The binder covered a surface of a bacterial NIPSNAP domain-containing protein made up of a strand rich in charged residues, the largely hydrophobic segment leading into it, a neighbouring helix and a short run of serines. All structures and outcomes described here were computed, and no design was made or assayed.

Target sequence: MRQYQLRNYYFSSSSAAADYLLRWRLHVDSLKIFNVETHGFFSASKEPNRVVALVSYPSGANPDDVIGAYMKSEEFKADMSGFDMLQMERVETLLLTPDTNSPLY

Starting antibody Fv: VH: EVQLVQSGPEVKKPGASIKVSCRASGYTLSQYRMTWVRQAPGQGLEWMGWILKLLYLENSAQKFQGRVTMTTDTSTSTAYMEVRSLRSDDTAVYYCARMDRTRGGGIEDDYWGQGTLVTVSS VL: DIVMTQSPLSLPVTLGQPASISCRSSRGLVDEDGYISLNWFQQRPGQSPRRLIHNVSNRDSGVPDRFSGSGSRTDFTLKISRVEAEDVGVYYCMQDLKHIYTFGQGTKVEIK

This is the structural model for those sequences.
């Protein structure tokens, strides 16, 4: 059973958040190289500085190690070309265990 | 509840280094900026720098660049700040703080350690 | 670098009376979204600092409504409508417009 994670990205500006949301189109493919699946990426209603993503990892993977390796990768660097990383204020995460009756499992 | 607990006071000689620890509980340390601020006796607050471990980001005041190192150990939920080549004017109380910036949305509080007195004297 | 200048540096006050602290920045603190990166901190004697106000006028959790902030562009004010004994301490303005933080010199509030 895959491990799911809700990821909340908070940015210093609404333009940085909007730019990051567009780059998630690229992250969908680049994350797959690291066996991370994207189930959705969203703007947050009435919170223009926030981007939300739902991802999953293989059973037994360590999400922090996988994301750490991803962030050092050439694929991530290419996705983020020209992006000012200092605009990212924080990332809040919540690991999720899908219920057996959930549409995602 | 968020708590930040710092290492105890220390006395150092000029030229030595000091590594102050800040143990975080109640949240995931790597996901938030950890800020370091110092206060010399009878003086105001002075920002030293911050680290955001999850994103491999940090920044520091120009006067500290080159002799301050900020690190985290996620396995012990502990942040560290090291000052090398200590001078007598580095005598201060050193604070760790999670000063969540609200411009990113959501968070309207800050959390501070109790402070660590570092005395540099010959 | 952005310089933050407070006045007065020492403010003796009478219990129950208002107090006012000024802070001036060397440049505007407004970002592209209209957020103004000006904060106020309180440090009671022997204690760690705590933030009172962010975005010029927004009180943090648990901050009494006798504290209010105002200002624009480069000129900011912290007001205490009726000073209480627990308000003794040093007050700092702080800017975090970019990723470099700067405190003012501090204003020591004490009961006369």
């Amino acid at each position: 059973m895959r491990q799911y994670q809700l990821r909340n990205y908070y940015f210093s500006s609404s333009s940085a958040a909007a730019d990051y949301l567009l780059r998630w189109r690229l992250h969908v493919d680049s994350l797959k190289i690291f066996n991370v699946e994207t189930h959705g990426f969203f703007s947050a209603s009435k919170e223009p500085n926030r981007v939300v993503a739902l991802v999953s990892y293989p059973s037994g993977a360590n999400p922090d190690d996988v994301i750490g390796a991803y962030m050092k990768s050439e694929e991530f660097k290419a996705d983020m070309s020209g992006f000012d990383m200092l605009q990212m204020e924080r990332v809040e995460t919540l690991l999720l265990t899908p219920d057996t009756n959930s549409p995602l499992y | 509840e968020v708590q930040l607990v710092q290492s105890g006071p220390e006395v150092k000689k000029p030229g030595a280094s000091i590594k102050v620890s800040c143990r975080a509980s109640g949240y995931t340390l790597s996901q938030y900026r950890m800020t370091w601020v110092r206060q010399a006796p009878g003086q105001g607050l002075e920002w030293m720098g911050w680290i955001l471990k999850l994103l491999y980001l940090e920044n520091s005041a120009q006067k500290f660049q080159g002799r301050v190192t900020m690190t985290t150990d996620t396995s012990t939920s502990t942040a560290y700040m090291e000052v090398r080549s200590l001078r007598s004017d580095d005598t201060a109380v050193y604070y760790c703080a999670r000063m969540d910036r609200t411009r990113g949305g959501g968070i309207e509080d800050d959390y501070w350690g109790q402070g660590t007195l570092v005395t540099v004297s010959s | 670098d952005i310089v933050m200048t407070q006045s007065p540096l020492s403010l003796p006050v009478t219990l129950g009376q208002p107090a006012s602290i000024s802070c001036r920045s060397s440049r505007g603190l407004v970002d592209e979204d209209g957020y103004i990166s000006l904060n106020w901190f309180q440090q009671r004697p022997g204690q760690s600092p705590r933030r009172l106000i962010h975005n010029v006028s927004n009180r943090d959790s648990g901050v009494p409504d006798r504290f209010s902030g105002s200002g624009s562009r480069t000129d900011f004010t912290l007001k205490i409508s009726r000073v209480e004994a627990e308000d003794v301490g040093v007050y700092y303005c702080m800017q975090d417009l970019k990723h470099i933080y700067t405190f003012g010199q501090g204003t020591k509030v004490e009961i006369k």

Binder residues carry the prefix H: (heavy chain) or L: (light chain), and target residues have none. Numbering is sequential along each chain.

In the starting model, CDR-H1 and CDR-H3 met the strand from Glu89 to Thr93, CDR-H2 covered Met71, Met85, Leu86, Met88 and Val91, and CDR-L1 reached Ser13 to Ser15. Each trial modified the best design so far, termed the template.

## Trial 1: H:I107T

Taken on its own, H:I107T appeared neutral for predicted binding, and the template was kept. In CDR-H3, H:Ile107 had rested against Arg90, whereas the smaller threonine made no lasting target contact. The lost packing therefore seemed to contribute little.

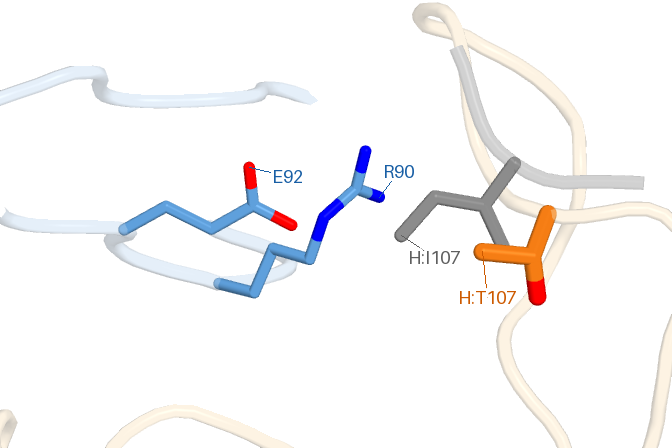
H:I107T near Arg90 and Glu92, with the old side chain in gray, the new one in orange and target residues in blue. Here and below, any dashes link polar atoms that lie close in one sampled model; the text goes by what most predictions agree on, which may be fewer bonds.

## Trial 2: H:R33Y

With H:R33Y, predicted binding deteriorated sharply versus the template. H:Arg33, in CDR-H1, had formed a salt bridge with Glu89 and a hydrogen bond to the Leu86 backbone. A neutral tyrosine cannot replace that charge pair, but the variant could not be placed reliably, so its contacts remained unknown.

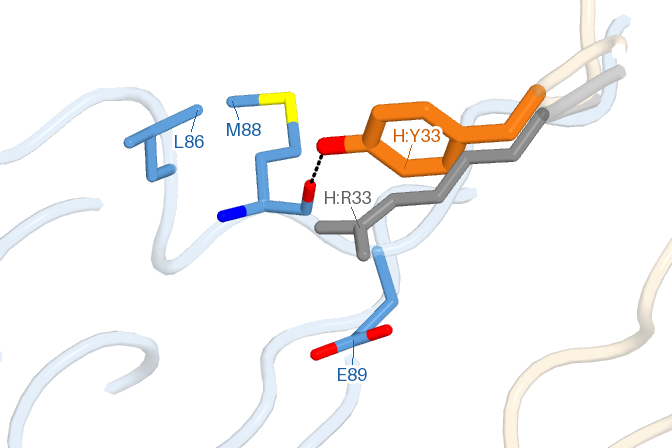
H:R33Y with Leu86, Met88 and Glu89.

## Trial 3: H:L54M

The modelled affinity of the H:L54M variant came out ahead, and it became the template. Both side chains at this CDR-H2 position lay against Val91. The flexible methionine may have fitted the valine more closely, although the contacts alone did not explain the gain.

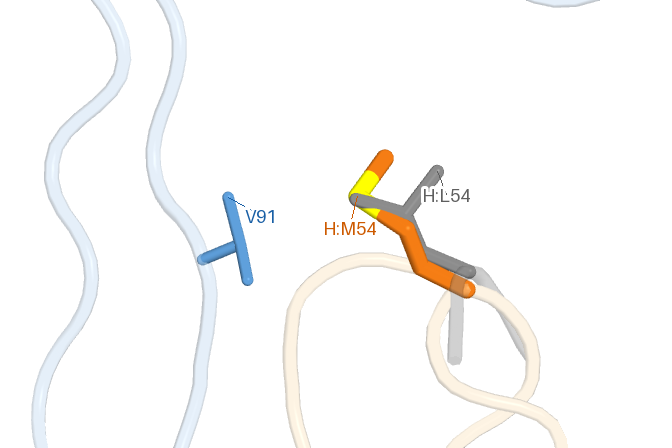
H:L54M beside Val91.

## Trial 4: H:Y32L

For H:Y32L, computed binding to the target got worse. In CDR-H1, H:Tyr32 had leaned on Arg90 and Glu92 and hydrogen-bonded to the latter. Leucine retained only the packing against Arg90, suggesting that this charged stretch suited a ring with a polar tip.

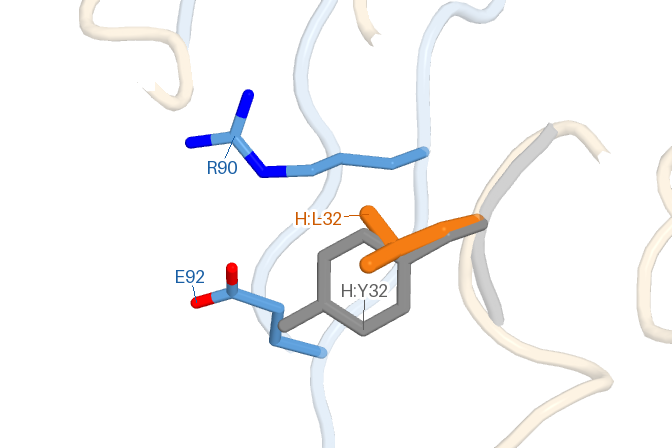
H:Y32L with Arg90 and Glu92.

## Trial 5: H:R101K

Of the template and the H:R101K variant, the better predicted binder was the template. Lysine preserved the packing and salt bridge with Glu89, but elsewhere in CDR-H3, H:Arg103 lost its contact with Ser12. Charge alone seemed insufficient, perhaps because the broader guanidinium group also helped position the loop.

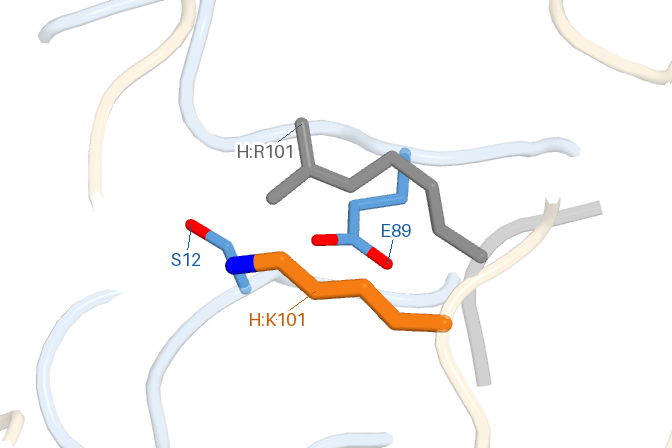
H:R101K with Ser12 and Glu89.

## Trial 6: H:I107K

By itself, H:I107K appeared to leave predicted binding about the same and was not retained. Like threonine, lysine gave up the packing against Arg90 and found no stable partner, again implying that this position mattered little.

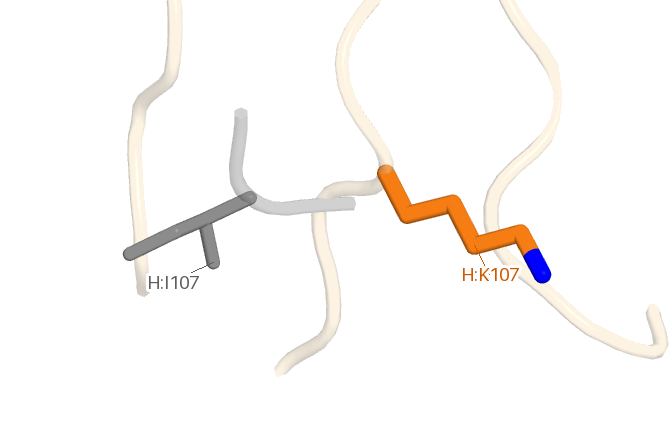
H:I107K, with the old binder superposed on the new pose and no target residue near enough to draw.

## Trial 7: H:R33H/H:L57D/L:D33T

With H:R33H/H:L57D/L:D33T, modelled binding fell far below that of the template, and no dependable pose emerged. In the template, H:Arg33 had engaged Leu86 and Glu89, H:Leu57 of CDR-H2 had touched Met85, and L:Asp33 of CDR-L1 had hydrogen-bonded to Ser14. Losing the arginine and placing a carboxylate beside methionine were both plausible costs, but the three effects could not be separated.

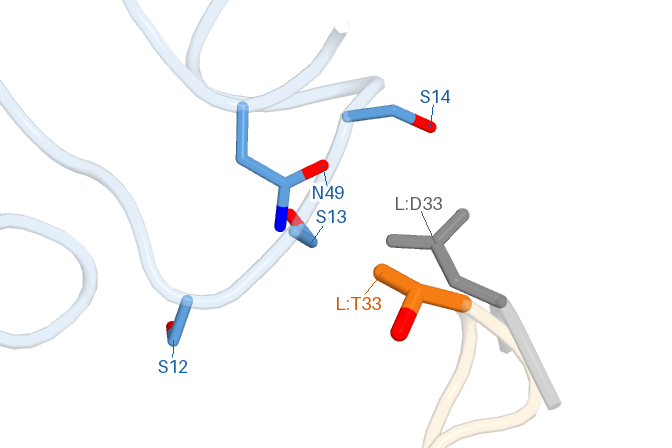
L:D33T near Ser12, Ser13, Ser14 and Asn49, with the variant superposed on the template's pose.

## Trial 8: H:Q31E/H:L57I/H:G106Q

Set against the template, H:Q31E/H:L57I/H:G106Q came out ahead in predicted affinity, and all three substitutions were carried forward. In CDR-H1, H:Gln31 had touched Val91 and hydrogen-bonded to Thr93. Glutamate kept both contacts and added a main-chain hydrogen bond with Val91, packing against Glu92 and a bond to the Thr93 backbone, whose amide would suit a carboxylate acceptor.

H:Ile57 met Met85 as leucine had, and H:Gln106 in CDR-H3, like glycine, made no persistent contact. Arg90 meanwhile gained packing from H:Leu52, a salt bridge from H:Asp100 and a hydrogen bond from H:Thr102. Closer engagement of the strand may have explained the gain, but no single substitution could be credited.

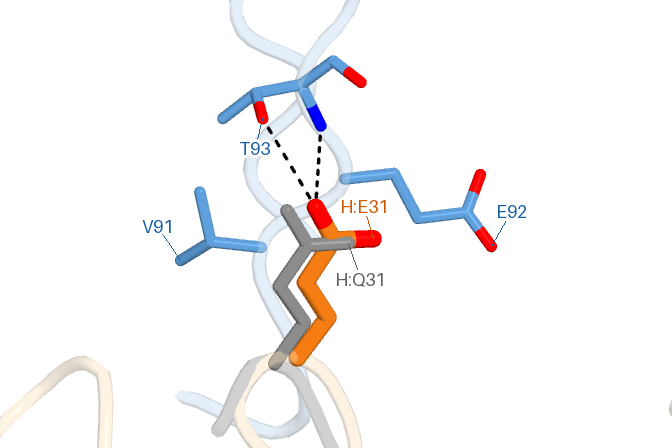
H:Q31E alongside Val91, Glu92 and Thr93.

## Trial 9: H:L55A

Taken alone, H:L55A appeared to favor binding in the model and joined the template. H:Leu55 of CDR-H2 had reached Met71, Met88 and Val91, whereas alanine reached only Met88. H:Leu52 gained contact with Met88 and H:Tyr32 bonded to Arg90, while H:Glu31 lost a bond to Thr93 and approached the like-charged Glu92. These mixed changes gave no clear explanation, though less bulk may have let neighbouring residues settle better.

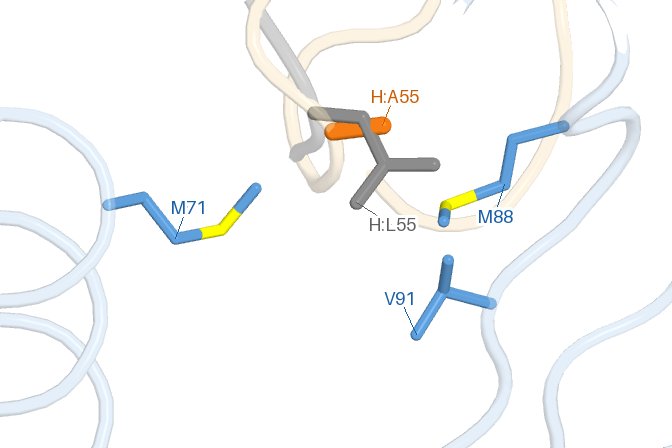
H:L55A with Met71, Met88 and Val91.

## Trial 10: H:Y56F

In the case of H:Y56F, predicted binding stayed about where it was, and the template stood. Either ring at this CDR-H2 position lay on the helix at Gly68, Met71 and Lys72, so the hydroxyl seemed dispensable. H:Glu31 regained its bond to Thr93 without evident benefit.

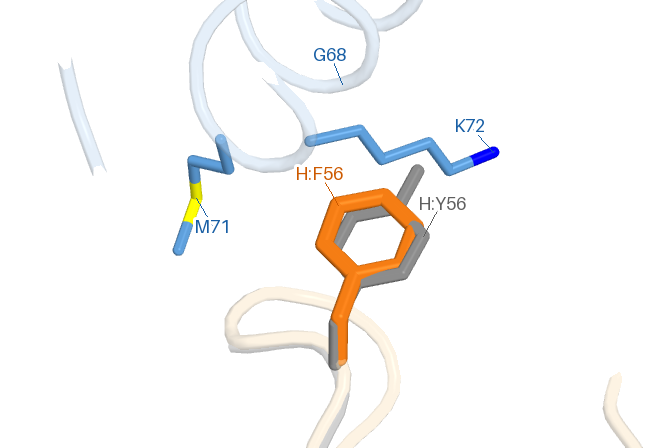
H:Y56F against Gly68, Met71 and Lys72.

## Trial 11: H:E31H/H:R33H/L:D33N

Between the template and the H:E31H/H:R33H/L:D33N variant, the template was by far the better predicted binder. H:His31 kept the main-chain pairing with Val91 and removed the like charge near Glu92, but lost the bond to the Thr93 backbone. H:His33 still contacted Met88 and Glu89, without the salt bridge or the bond to Leu86. L:Asn33 touched Ser13 and held the Ser14 side chain but no longer its backbone. New contacts elsewhere, with Thr93, Asn49 and Ser13, apparently failed to offset these combined losses.

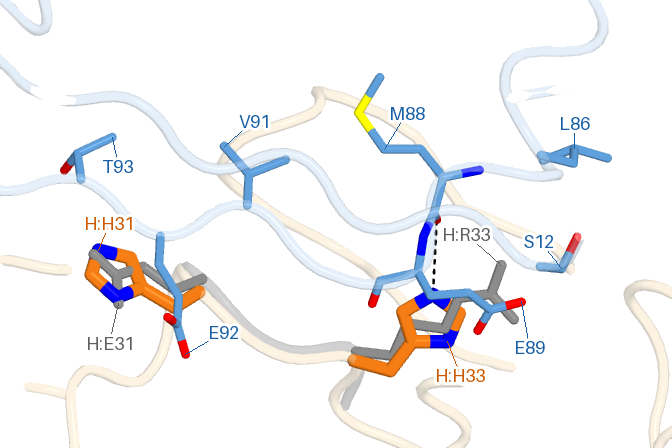
H:E31H/H:R33H with target residues including Leu86, Glu89, Val91 and Thr93.

## Trial 12: H:R103K

In isolation, H:R103K appeared neutral for computed binding and was not adopted. H:Arg103 of CDR-H3 had rested on Ser12, while lysine only grazed Ser12 and Asn49. This contact seemed minor, so its loss was unlikely to account by itself for trial 5.

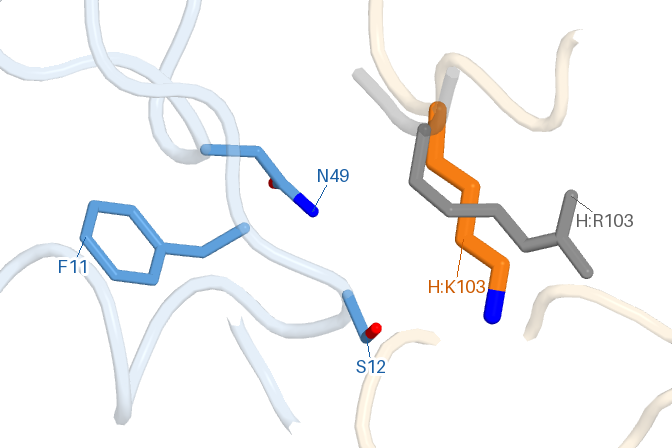
H:R103K near Phe11, Ser12 and Asn49.

## Trial 13: H:R33Y

When H:R33Y was applied to the current template, predicted binding deteriorated severely. Tyrosine kept the bond to the Met88 backbone and the packing against Glu89, but lacked the salt bridge and the bond to Leu86, as histidine had. H:Leu52 also withdrew from Glu89 and Arg90, and H:Ile57 from Met88, while L:Asp33 gained contact with Ser13. Arginine's charge and long reach probably anchored this region.

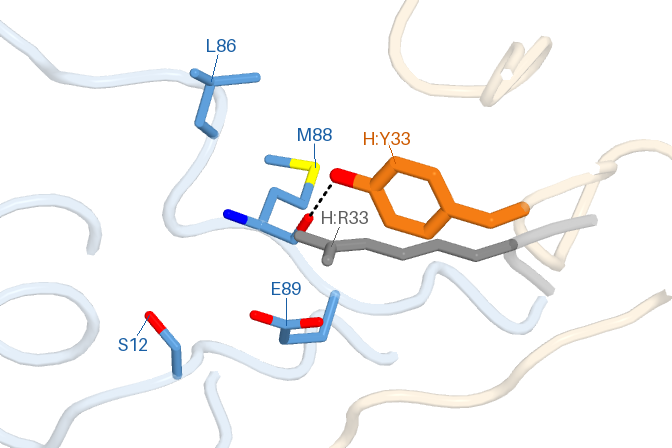
H:R33Y with Ser12, Leu86, Met88 and Glu89.

## Trial 14: H:L52D/H:E108G/L:E32K

The expected affinity of the H:L52D/H:E108G/L:E32K variant came out far behind the template's, and its placement was uncertain. H:Leu52 of CDR-H2 had covered Met88, Glu89 and Arg90, H:Glu108 of CDR-H3 had formed a salt bridge with Arg90, and L:Glu32 of CDR-L1 had touched Ser13 and bonded to Ser15. An aspartate near Glu89 could have been repelled and glycine cannot form a salt bridge, but the individual costs were unresolved.

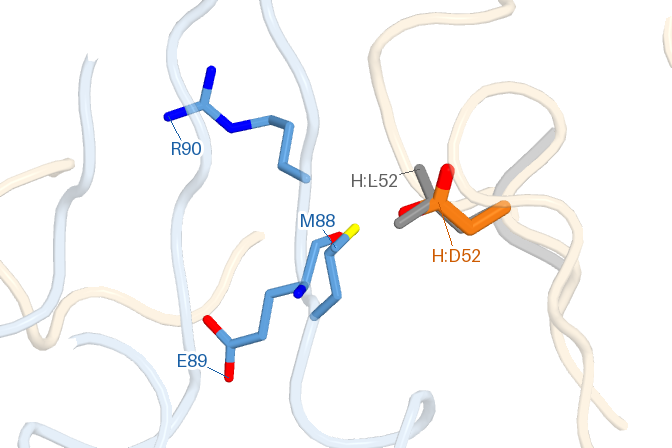
H:L52D with Met88, Glu89 and Arg90.

## Trial 15: L:D31Y

As for L:D31Y, modelled binding got worse. L:Asp31 of CDR-L1 had scarcely reached Ser12, whereas tyrosine packed against it and hydrogen-bonded to Gln87. The added contacts did not explain the decline.

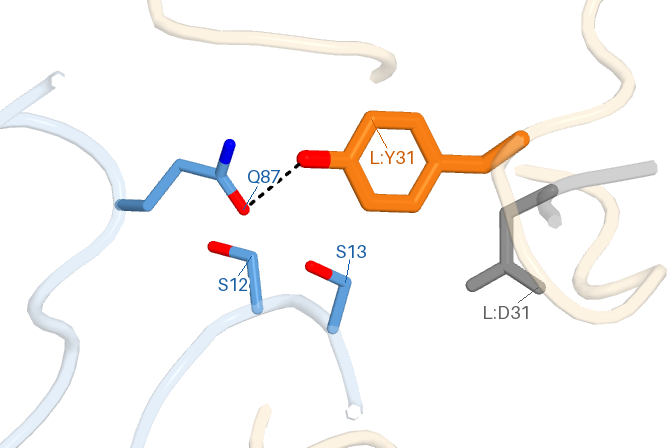
L:D31Y with Ser12, Ser13 and Gln87.

## The resulting design

The best design was that of trial 9, carrying H:Q31E/H:L54M/H:L55A/H:L57I/H:G106Q. It was predicted to bind far better than the starting Fv, with a confidently modelled interface.

Final sequence: VH: EVQLVQSGPEVKKPGASIKVSCRASGYTLSEYRMTWVRQAPGQGLEWMGWILKMAYIENSAQKFQGRVTMTTDTSTSTAYMEVRSLRSDDTAVYYCARMDRTRGGQIEDDYWGQGTLVTVSS VL: DIVMTQSPLSLPVTLGQPASISCRSSRGLVDEDGYISLNWFQQRPGQSPRRLIHNVSNRDSGVPDRFSGSGSRTDFTLKISRVEAEDVGVYYCMQDLKHIYTFGQGTKVEIK

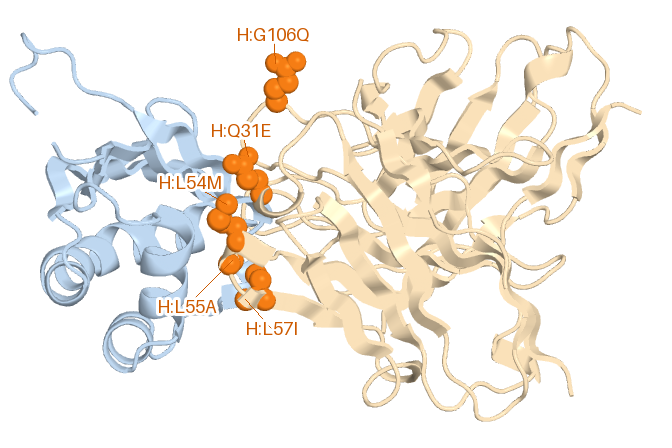
The final complex, with the target in pale blue, the binder in pale orange and the substituted side chains as orange spheres.

The predictions favored a binder built around the target's charged strand. They preferred arginine at H:33 and H:101, both facing Glu89, and tyrosine at H:32, bonding to Arg90 and Glu92. Glutamate at H:31 and isoleucine at H:57 were supported only as part of a combination. On the hydrophobic patch, methionine at H:54 and the small alanine at H:55 were each favored over leucine, and either tyrosine or phenylalanine served at H:56. H:Leu52, H:Glu108 and the serine-binding acids L:Glu32 and L:Asp33 also lined the interface but were never varied alone, while H:Trp50 and L:His99, both on Leu86, went untested.

H:103 and H:107 tolerated the substitutions tried. The changes to avoid, according to the predictions, were leucine at H:32, lysine at H:101, tyrosine at L:31, the combination H:L52D/H:E108G/L:E32K and, most consistently, the loss of H:Arg33.